A nanobody against ribosomal protein uL18

A phenylalanine on a beta strand sits in the middle of our site, with a tyrosine and several arginines around it. The target is large ribosomal subunit protein uL18 from Dehalococcoides mccartyi, and the binder is a 119-residue nanobody. Every structure and binding outcome here is computed rather than measured.

Target sequence: MAKVNAREARIVRHERLRKKVSGTEARPRLCVFRSIENIYTQVINDNCGSTLVQASTKDAELKAELDGKTKTEQAVVIGNLIAKRSLEAGISEVVFDRGGYKYHGRVKALAEAARSGGLKF

Starting binder: EVQLVESGGGLVQPGGSLTLSCAASGFTFSLGQNAWYRQAPGKKRELVAGIWTGGGTLYMDSVKGRFTISRDNAKNSVYLQMNSLRAEDTAVYYCATLRERGGKEYPVWGQGTLVTVSS

In silico complex, binder last:
């Protein structure tokens, strides 16, 4: 009984925190997806489905820079890169989509690096 | 226990379409992150598309504009609509979710469904 009640409370709380995030041309969506081996970011105009800017640990040009780094350190590299590429593309303001993950670990590291790199969100 | 079962694979000609389905038991898709991966013969398994809580999506460049991931909460299922299929899309497609236990991340995979694109 108590276990079921606590489980139900957790489910309700989780559902209340769930939000759909959508980006526009003026304020595109910065999304982050964690895979087992990699972290991927895209800046997306959801009105047309266009990816405006992207960066990931799969980019071949980053291999030497990422070598020897932890997954969290790699997320910082990717956050810095997505901010740089976004600003070069004329994008300074985004809506951050953490994908339902807690704001910790790799997601936090990437987001804070992107913010420090000049993206506003 | 989390189980993922894929279906909908098959043989299709280039330019054709298929819809893959992934039914879940032991958890609710709307509360987590789900993804489609694929593994072509002789290649490493690669991410294709992802969807997470709140309905956000991510696509790899190789499939963007051709594939659509979606979720049906009533059926506790995730789908991959594949259009304009090409020979290089031939692969076993896997549904996956990424779980955390003790601060470590673990994938949970389905059994896979084969898609063959051939003329």
């Amino acid at each position: 009984m108590a276990k079921v009640n606590a489980r139900e409370a957790r489910i309700v709380r989780h559902e209340r925190l769930r939000k759909k995030v959508s980006g526009t041309e003026a304020r595109p969506r910065l999304c982050v997806f964690r895979s087992i081996e990699n972290i991927y970011t895209q800046v997306i105009n959801d009105n047309c489905g266009s990816t405006l800017v992207q960066a990931s640990t799969k980019d071949a040009e980053l291999k030497a820079e990422l070598d020897g780094k932890t997954k969290t350190e790699q997320a910082v590299v990717i956050g810095n890169l997505i901010a740089k590429r976004s600003l070069e593309a004329g994008i300074s303001e985004v809506v951050f989509d953490r994908g339902g993950y807690k704001y910790h670990g790799r997601v936090k590291a990437l987001a804070e690096a992107a913010r420090s790199g000049g993206l506003k969100f | 226990e989390v189980q993922l079962v894929e279906s909908g694979g098959g043989l299709v000609q280039p330019g054709g379409s298929l819809t893959l389905s992934c039914a879940a038991s032991g958890f609710t898709f709307s509360l987590g992150q789900n993804a489609w991966y694929r593994q072509a013969p002789g290649k490493k398994r690669e991410l294709v598309a992802g969807i997470w809580t709140g309905g956000g999506t991510l696509y790899m460049d190789s499939v963007k504009g051709r594939f659509t991931i979606s979720r049906d909460n009533a059926k506790n299922s995730v789908y991959l609509q594949m259009n304009s299929l090409r020979a290089e899309d031939t692969a076993v497609y896997y549904c996956a979710t990424l779980r955390e236990r003790g601060g470590k991340e673990y994938p949970v995979w389905g059994q896979g469904t084969l898609v063959t694109v051939s003329s």

Numbering runs sequentially along each chain, without an antibody scheme. That phenylalanine is target F33, and binder Q33, A35, L47, W52 and L58 gather around it, while the CDR3 loop faces target R34, I36 and R106. Each trial modifies the baseline, meaning the best design so far, and is compared with it.

Trial 1. Would E105Q strengthen how the binder grips the target? Prediction: No, it weakens the grip. Binder E105, in CDR3, lies against target R34 and forms salt bridges with both R34 and R106. Glutamine has nearly the same shape but no charge, and the variant cannot be placed reliably on the target. We can infer that the arginines favor an acidic partner.

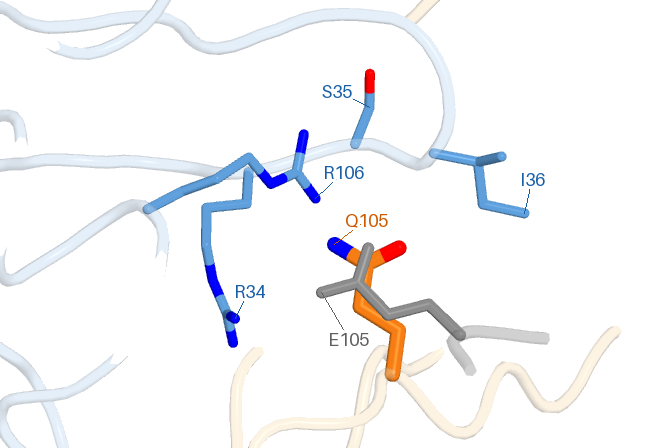
E105Q beside target R34, S35, I36 and R106, with the old side chain gray, the new one orange and target residues blue. Only one of the repeated predictions is pictured each time, with dashes for its possible hydrogen bonds; only those that persist from model to model count as bonds in the text.

Trial 2. Can you tell me how binding shifts, if at all, with Q33E+E105Y? Prediction: It shifts sharply downward. Binder Q33, in CDR1, rests against target F33 and Y101 and hydrogen-bonds to Y101 and the R34 backbone. Glutamate lacks its amide donor, while tyrosine at binder position 105 cannot form salt bridges. No dependable arrangement emerges, and we cannot apportion the loss between the substitutions.

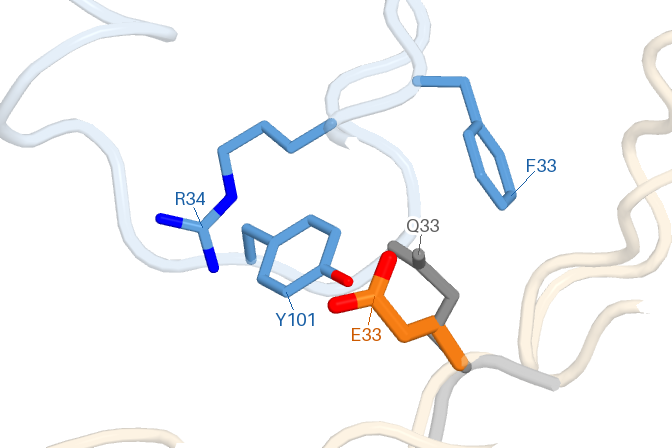
Q33E laid onto the earlier design's pose, with target F33, R34 and Y101.

Trial 3. Is binding to the target diminished in the S30G variant? Prediction: No, it is essentially unchanged. Neither serine nor glycine at this CDR1 position keeps a consistent contact with the target, so removing the side chain probably costs the interface little. The starting design remains our baseline.

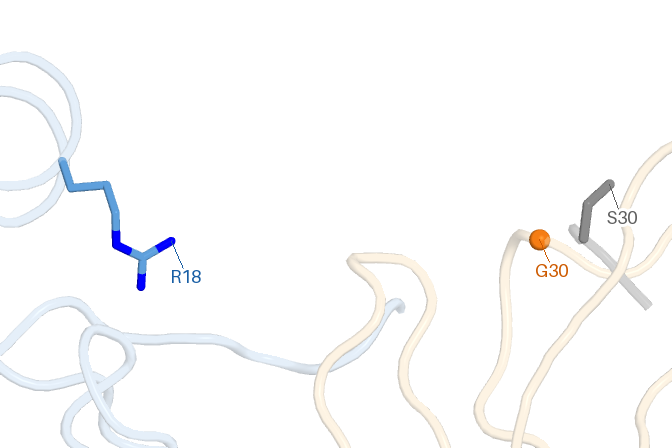
S30G shown with target R18.

Trial 4. Would I51L+W52L tighten the binder's hold? Prediction: Yes, it strengthens binding. In CDR2, position 51 only grazes target F33 with either side chain. Binder L52 covers target C31, F33 and G99, as tryptophan does, and binder Q33 gains contact with target R34. A smaller hydrophobic residue may fit this patch more comfortably, although the substitutions are not tested separately. Both enter the baseline.

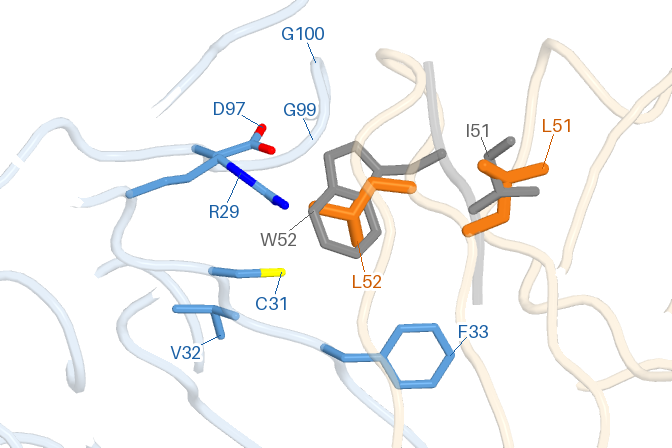
I51L+W52L with target R29, C31, V32, F33, D97, G99 and G100.

Trial 5. Which way does binding move, if at all, with L98I? Prediction: It moves downward. Binder L98, in CDR3, sits against target R34 and I36. Isoleucine keeps target I36 but trades R34 for S35, and binder Q33 also loses its packing against target R34. The two side chains are equal in size, so the likely issue is shape: isoleucine branches closer to the backbone.

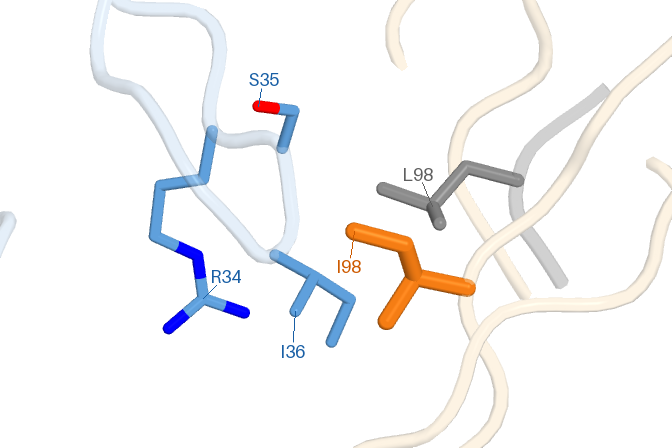
L98I beside target R34, S35 and I36.

Trial 6. Is binding diminished with G50Q+Y59D? Prediction: Yes, greatly. In CDR2, G50 brushes target F33, and the backbone of binder Y59 hydrogen-bonds to target Q42. The variant has no trustworthy placement. Glutamine may crowd a space that suits glycine, or aspartate may unsettle the strand bearing that hydrogen bond, but this pair cannot tell us which.

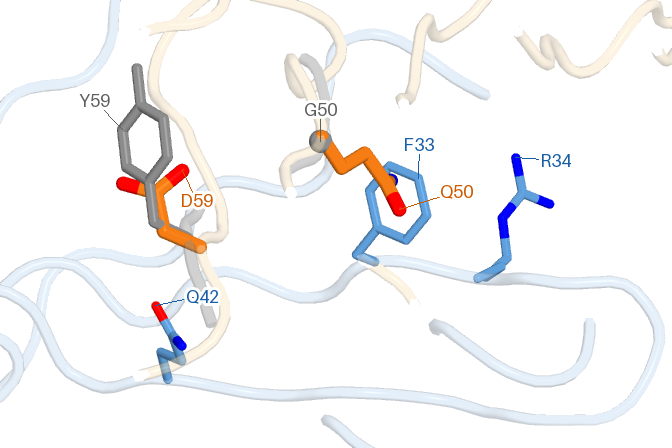
G50Q+Y59D laid onto the earlier design's pose, with target F33, R34 and Q42.

Trial 7. Would E105L strengthen the grip? Prediction: No, it weakens it severely. Leucine offers a nonpolar surface where binder E105 pairs with target R34 and R106, and the modelled complex becomes uncertain. Now that a polar and a hydrophobic replacement each fare poorly alone, the missing negative charge is the simplest explanation.

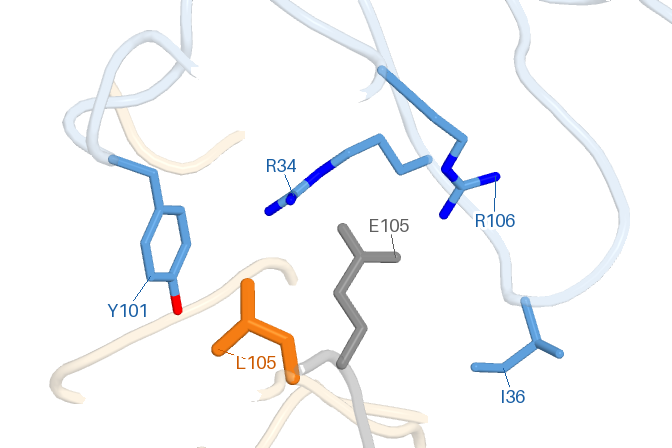
E105L laid onto the earlier design's pose, with target R34, I36, Y101 and R106.

Trial 8. How does binding shift, if at all, with L52D+E100L? Prediction: It falls steeply. Aspartate brings a charge to where binder L52 covers the largely nonpolar target C31, F33 and G99, with acidic D97 nearby. In CDR3, leucine replaces E100, which only skims target H104 in this baseline. The variant finds no convincing position, and either substitution could be responsible.

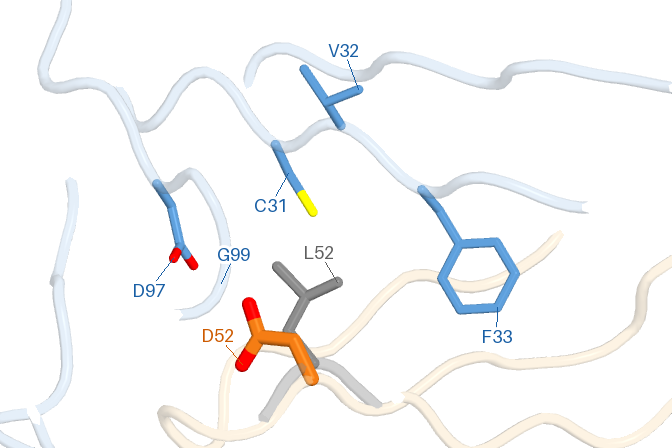
L52D laid onto the earlier design's pose, with target C31, V32, F33, D97 and G99.

Trial 9. Is binding reduced in the L52I+G55A variant? Prediction: Yes, it is reduced. Binder I52 keeps target F33 and G99 but loses C31, while binder position 55, also in CDR2, exchanges a faint contact with target K20 for one with R29. The binder shifts: its L58 leaves target C31 and gains Y40, and its T57 and Y59 lose their backbone hydrogen bonds to target R29 and Q42. Those losses plausibly outweigh the gain.

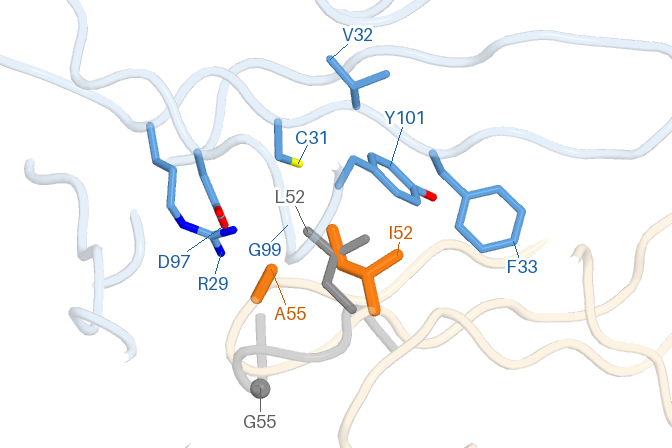
L52I+G55A with target R29, C31, V32, F33, D97, G99 and Y101.

Trial 10. Would S30A+L52W give a firmer hold? Prediction: No, it loosens the hold. Binder position 30 still has no lasting contact. Tryptophan adds target V32 to the C31, F33 and G99 that leucine covers, but the binder moves and its Q33 stops packing against target R34. Read alongside trial 4, this suggests that bulk at binder position 52 compromises the fit elsewhere.

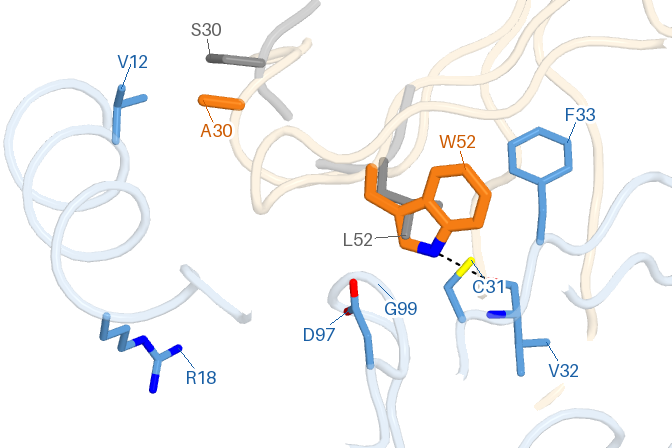
S30A+L52W with target V12, R18, C31, V32, F33, D97 and G99.

Trial 11. Does L31Y+L52N diminish binding? Prediction: Yes, it does. In CDR1, Y31 lightly touches target I11, where leucine has no stable contact. Binder N52 keeps target G99 and hydrogen-bonds to D97, but gives up C31 and F33. Binder L58 gains target Y40, while binder Q33 loses its packing against target R34 and binder T57 its bond to target R29. The new polar contact apparently does not repay these losses.

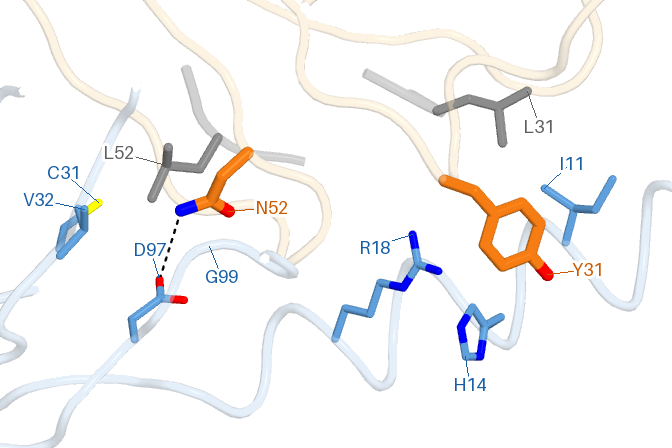
L31Y+L52N with target I11, H14, R18, C31, V32, D97 and G99.

Trial 12. Can you say how binding responds, if at all, to Y59A+E100S? Prediction: It drops a long way. Binder Y59 bonds to target Q42 through its backbone, which alanine could also do, and binder E100 makes only glancing contact with target H104. Yet the variant cannot be positioned with confidence. These contacts do not explain so large an effect.

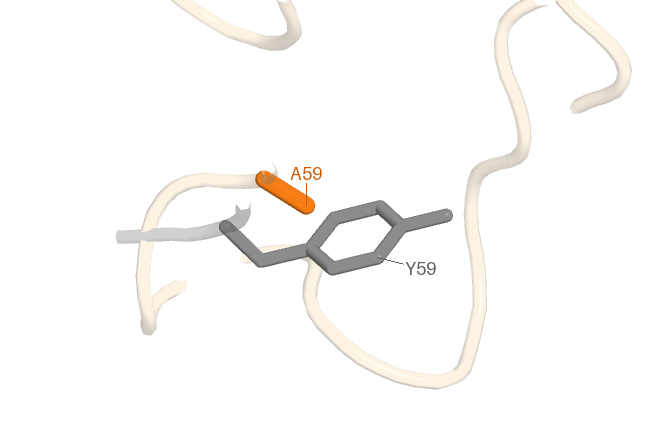
Y59A, with no target residue close enough to be drawn.

Trial 13. Would E100G alone strengthen binding? Prediction: No, it weakens it greatly. Binder E100 has just that marginal contact with target H104, but with glycine no reliable complex emerges. Again the contacts offer little explanation. Since the leucine and serine variants also fare badly, the acid may help by complementing a positively charged surface or by supporting the shape of CDR3.

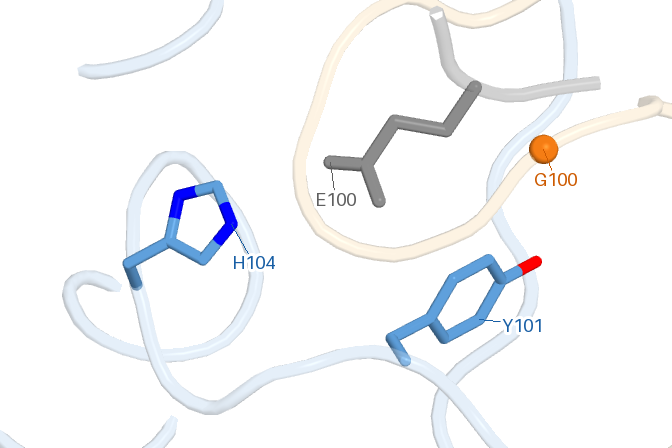
E100G beside target Y101 and H104.

Trial 14. How does binding shift, if at all, with L52P+T57A? Prediction: It shifts upward. Binder P52 keeps target C31 and F33, leaving target G99 to binder T53. Binder A57 merely brushes target Q42, and the backbone bond from T57 to target R29 gives way to bonds from binder G54 and G55. As the binder repositions, its A35, L58 and Y59 lose contacts with target F33, C31 and Q42, respectively. Proline may favor a useful CDR2 turn, but the credit belongs to the pair, and both join the baseline.

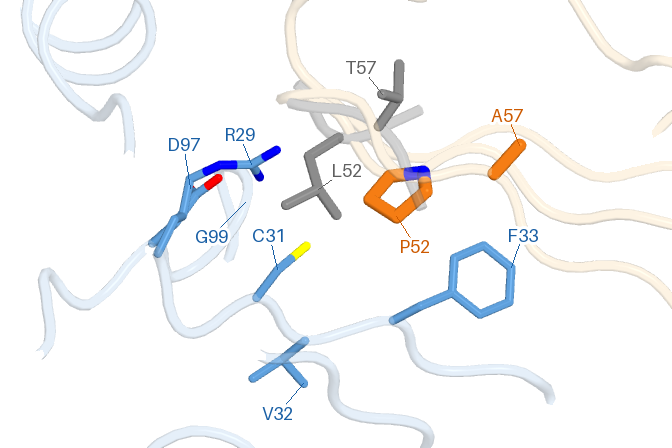
L52P+T57A with target R29, C31, V32, F33, D97 and G99.

Trial 15. Is binding diminished in the G54A variant? Prediction: No, it stays about level. This CDR2 position bonds to target R29 through its backbone, and alanine preserves that bond, which probably explains the tolerance. Binder Q33 gains contact with target G99 and a hydrogen bond to the V32 backbone, without evident benefit. The baseline keeps glycine.

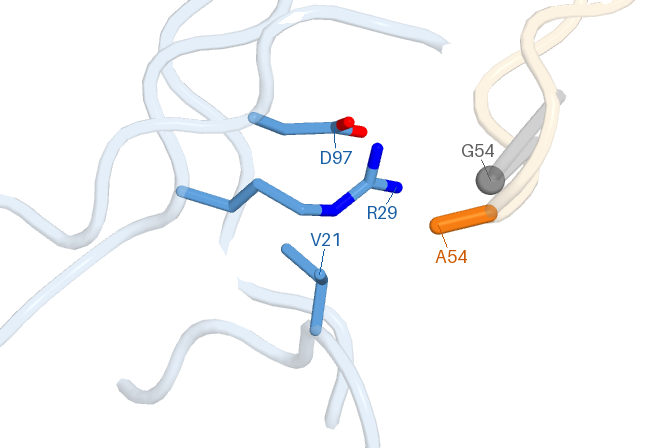
G54A with target V21, R29 and D97.

Trial 16. Would T53S strengthen the grip? Prediction: Yes, it strengthens it. In CDR2, serine retains threonine's hydrogen bond to the target G99 backbone but drops the packing there. Binder A35 regains target F33, and the backbones of binder Q33 and L98 now bond to target Y101. Binder Q33 loses its side-chain bond to that tyrosine, and binder E100 its bond to target H104. Removing a methyl group may let the loops settle better. S53 is carried forward.

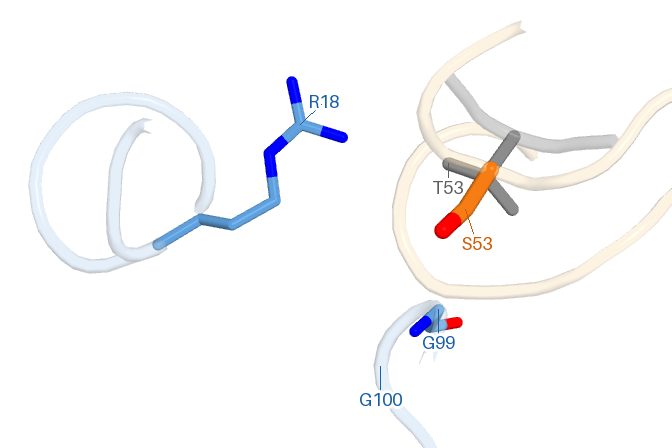
T53S with target R18, G99 and G100.

The best design of the series carries I51L+W52P+T53S+T57A relative to the start. Its predicted binding is far better, and its interface is modelled with confidence.

Final binder: EVQLVESGGGLVQPGGSLTLSCAASGFTFSLGQNAWYRQAPGKKRELVAGLPSGGGALYMDSVKGRFTISRDNAKNSVYLQMNSLRAEDTAVYYCATLRERGGKEYPVWGQGTLVTVSS

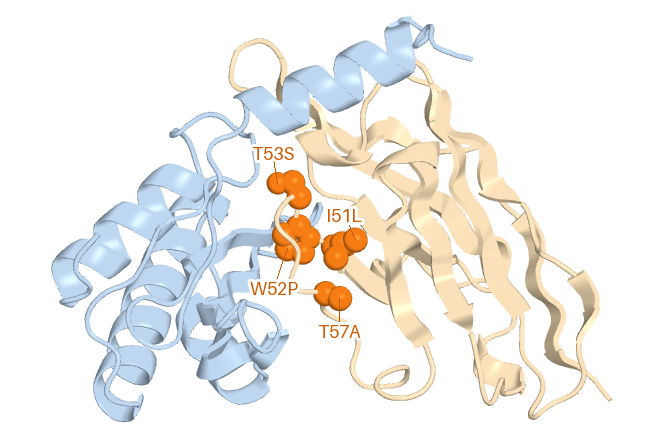
The whole final complex, with the target pale blue, the binder pale orange and side chains that differ from the start as orange spheres.

So what does this target want from a binder? The predictions favor nonpolar cover for target F33, supplied by binder A35, L47, P52 and L58, with L47 and L58 also meeting target Y40. At binder position 52, designs with leucine or proline do best, and those with tryptophan, isoleucine, asparagine or aspartate fare worse, though each comparison includes a second substitution. Next door, serine is favored over threonine for bonding to target G99, while the backbone of binder G54 to G56 engages target R29 and Q42.

The predictions also favor two acids in CDR3. In the final model, binder E105 bridges target R34 and R106, and binder E100 pairs with target R34 while contacting Y101 and K102. Binder Q33 and L98 both span target R34 and Y101, with leucine preferred to isoleucine at 98, and binder P107 and W109 cover target I36. Small substitutions at binder positions 30 and 54 appear neutral. Avoid removing either acid, and be cautious with binder Q33, G50 and Y59, which are changed only in pairs that fare very poorly.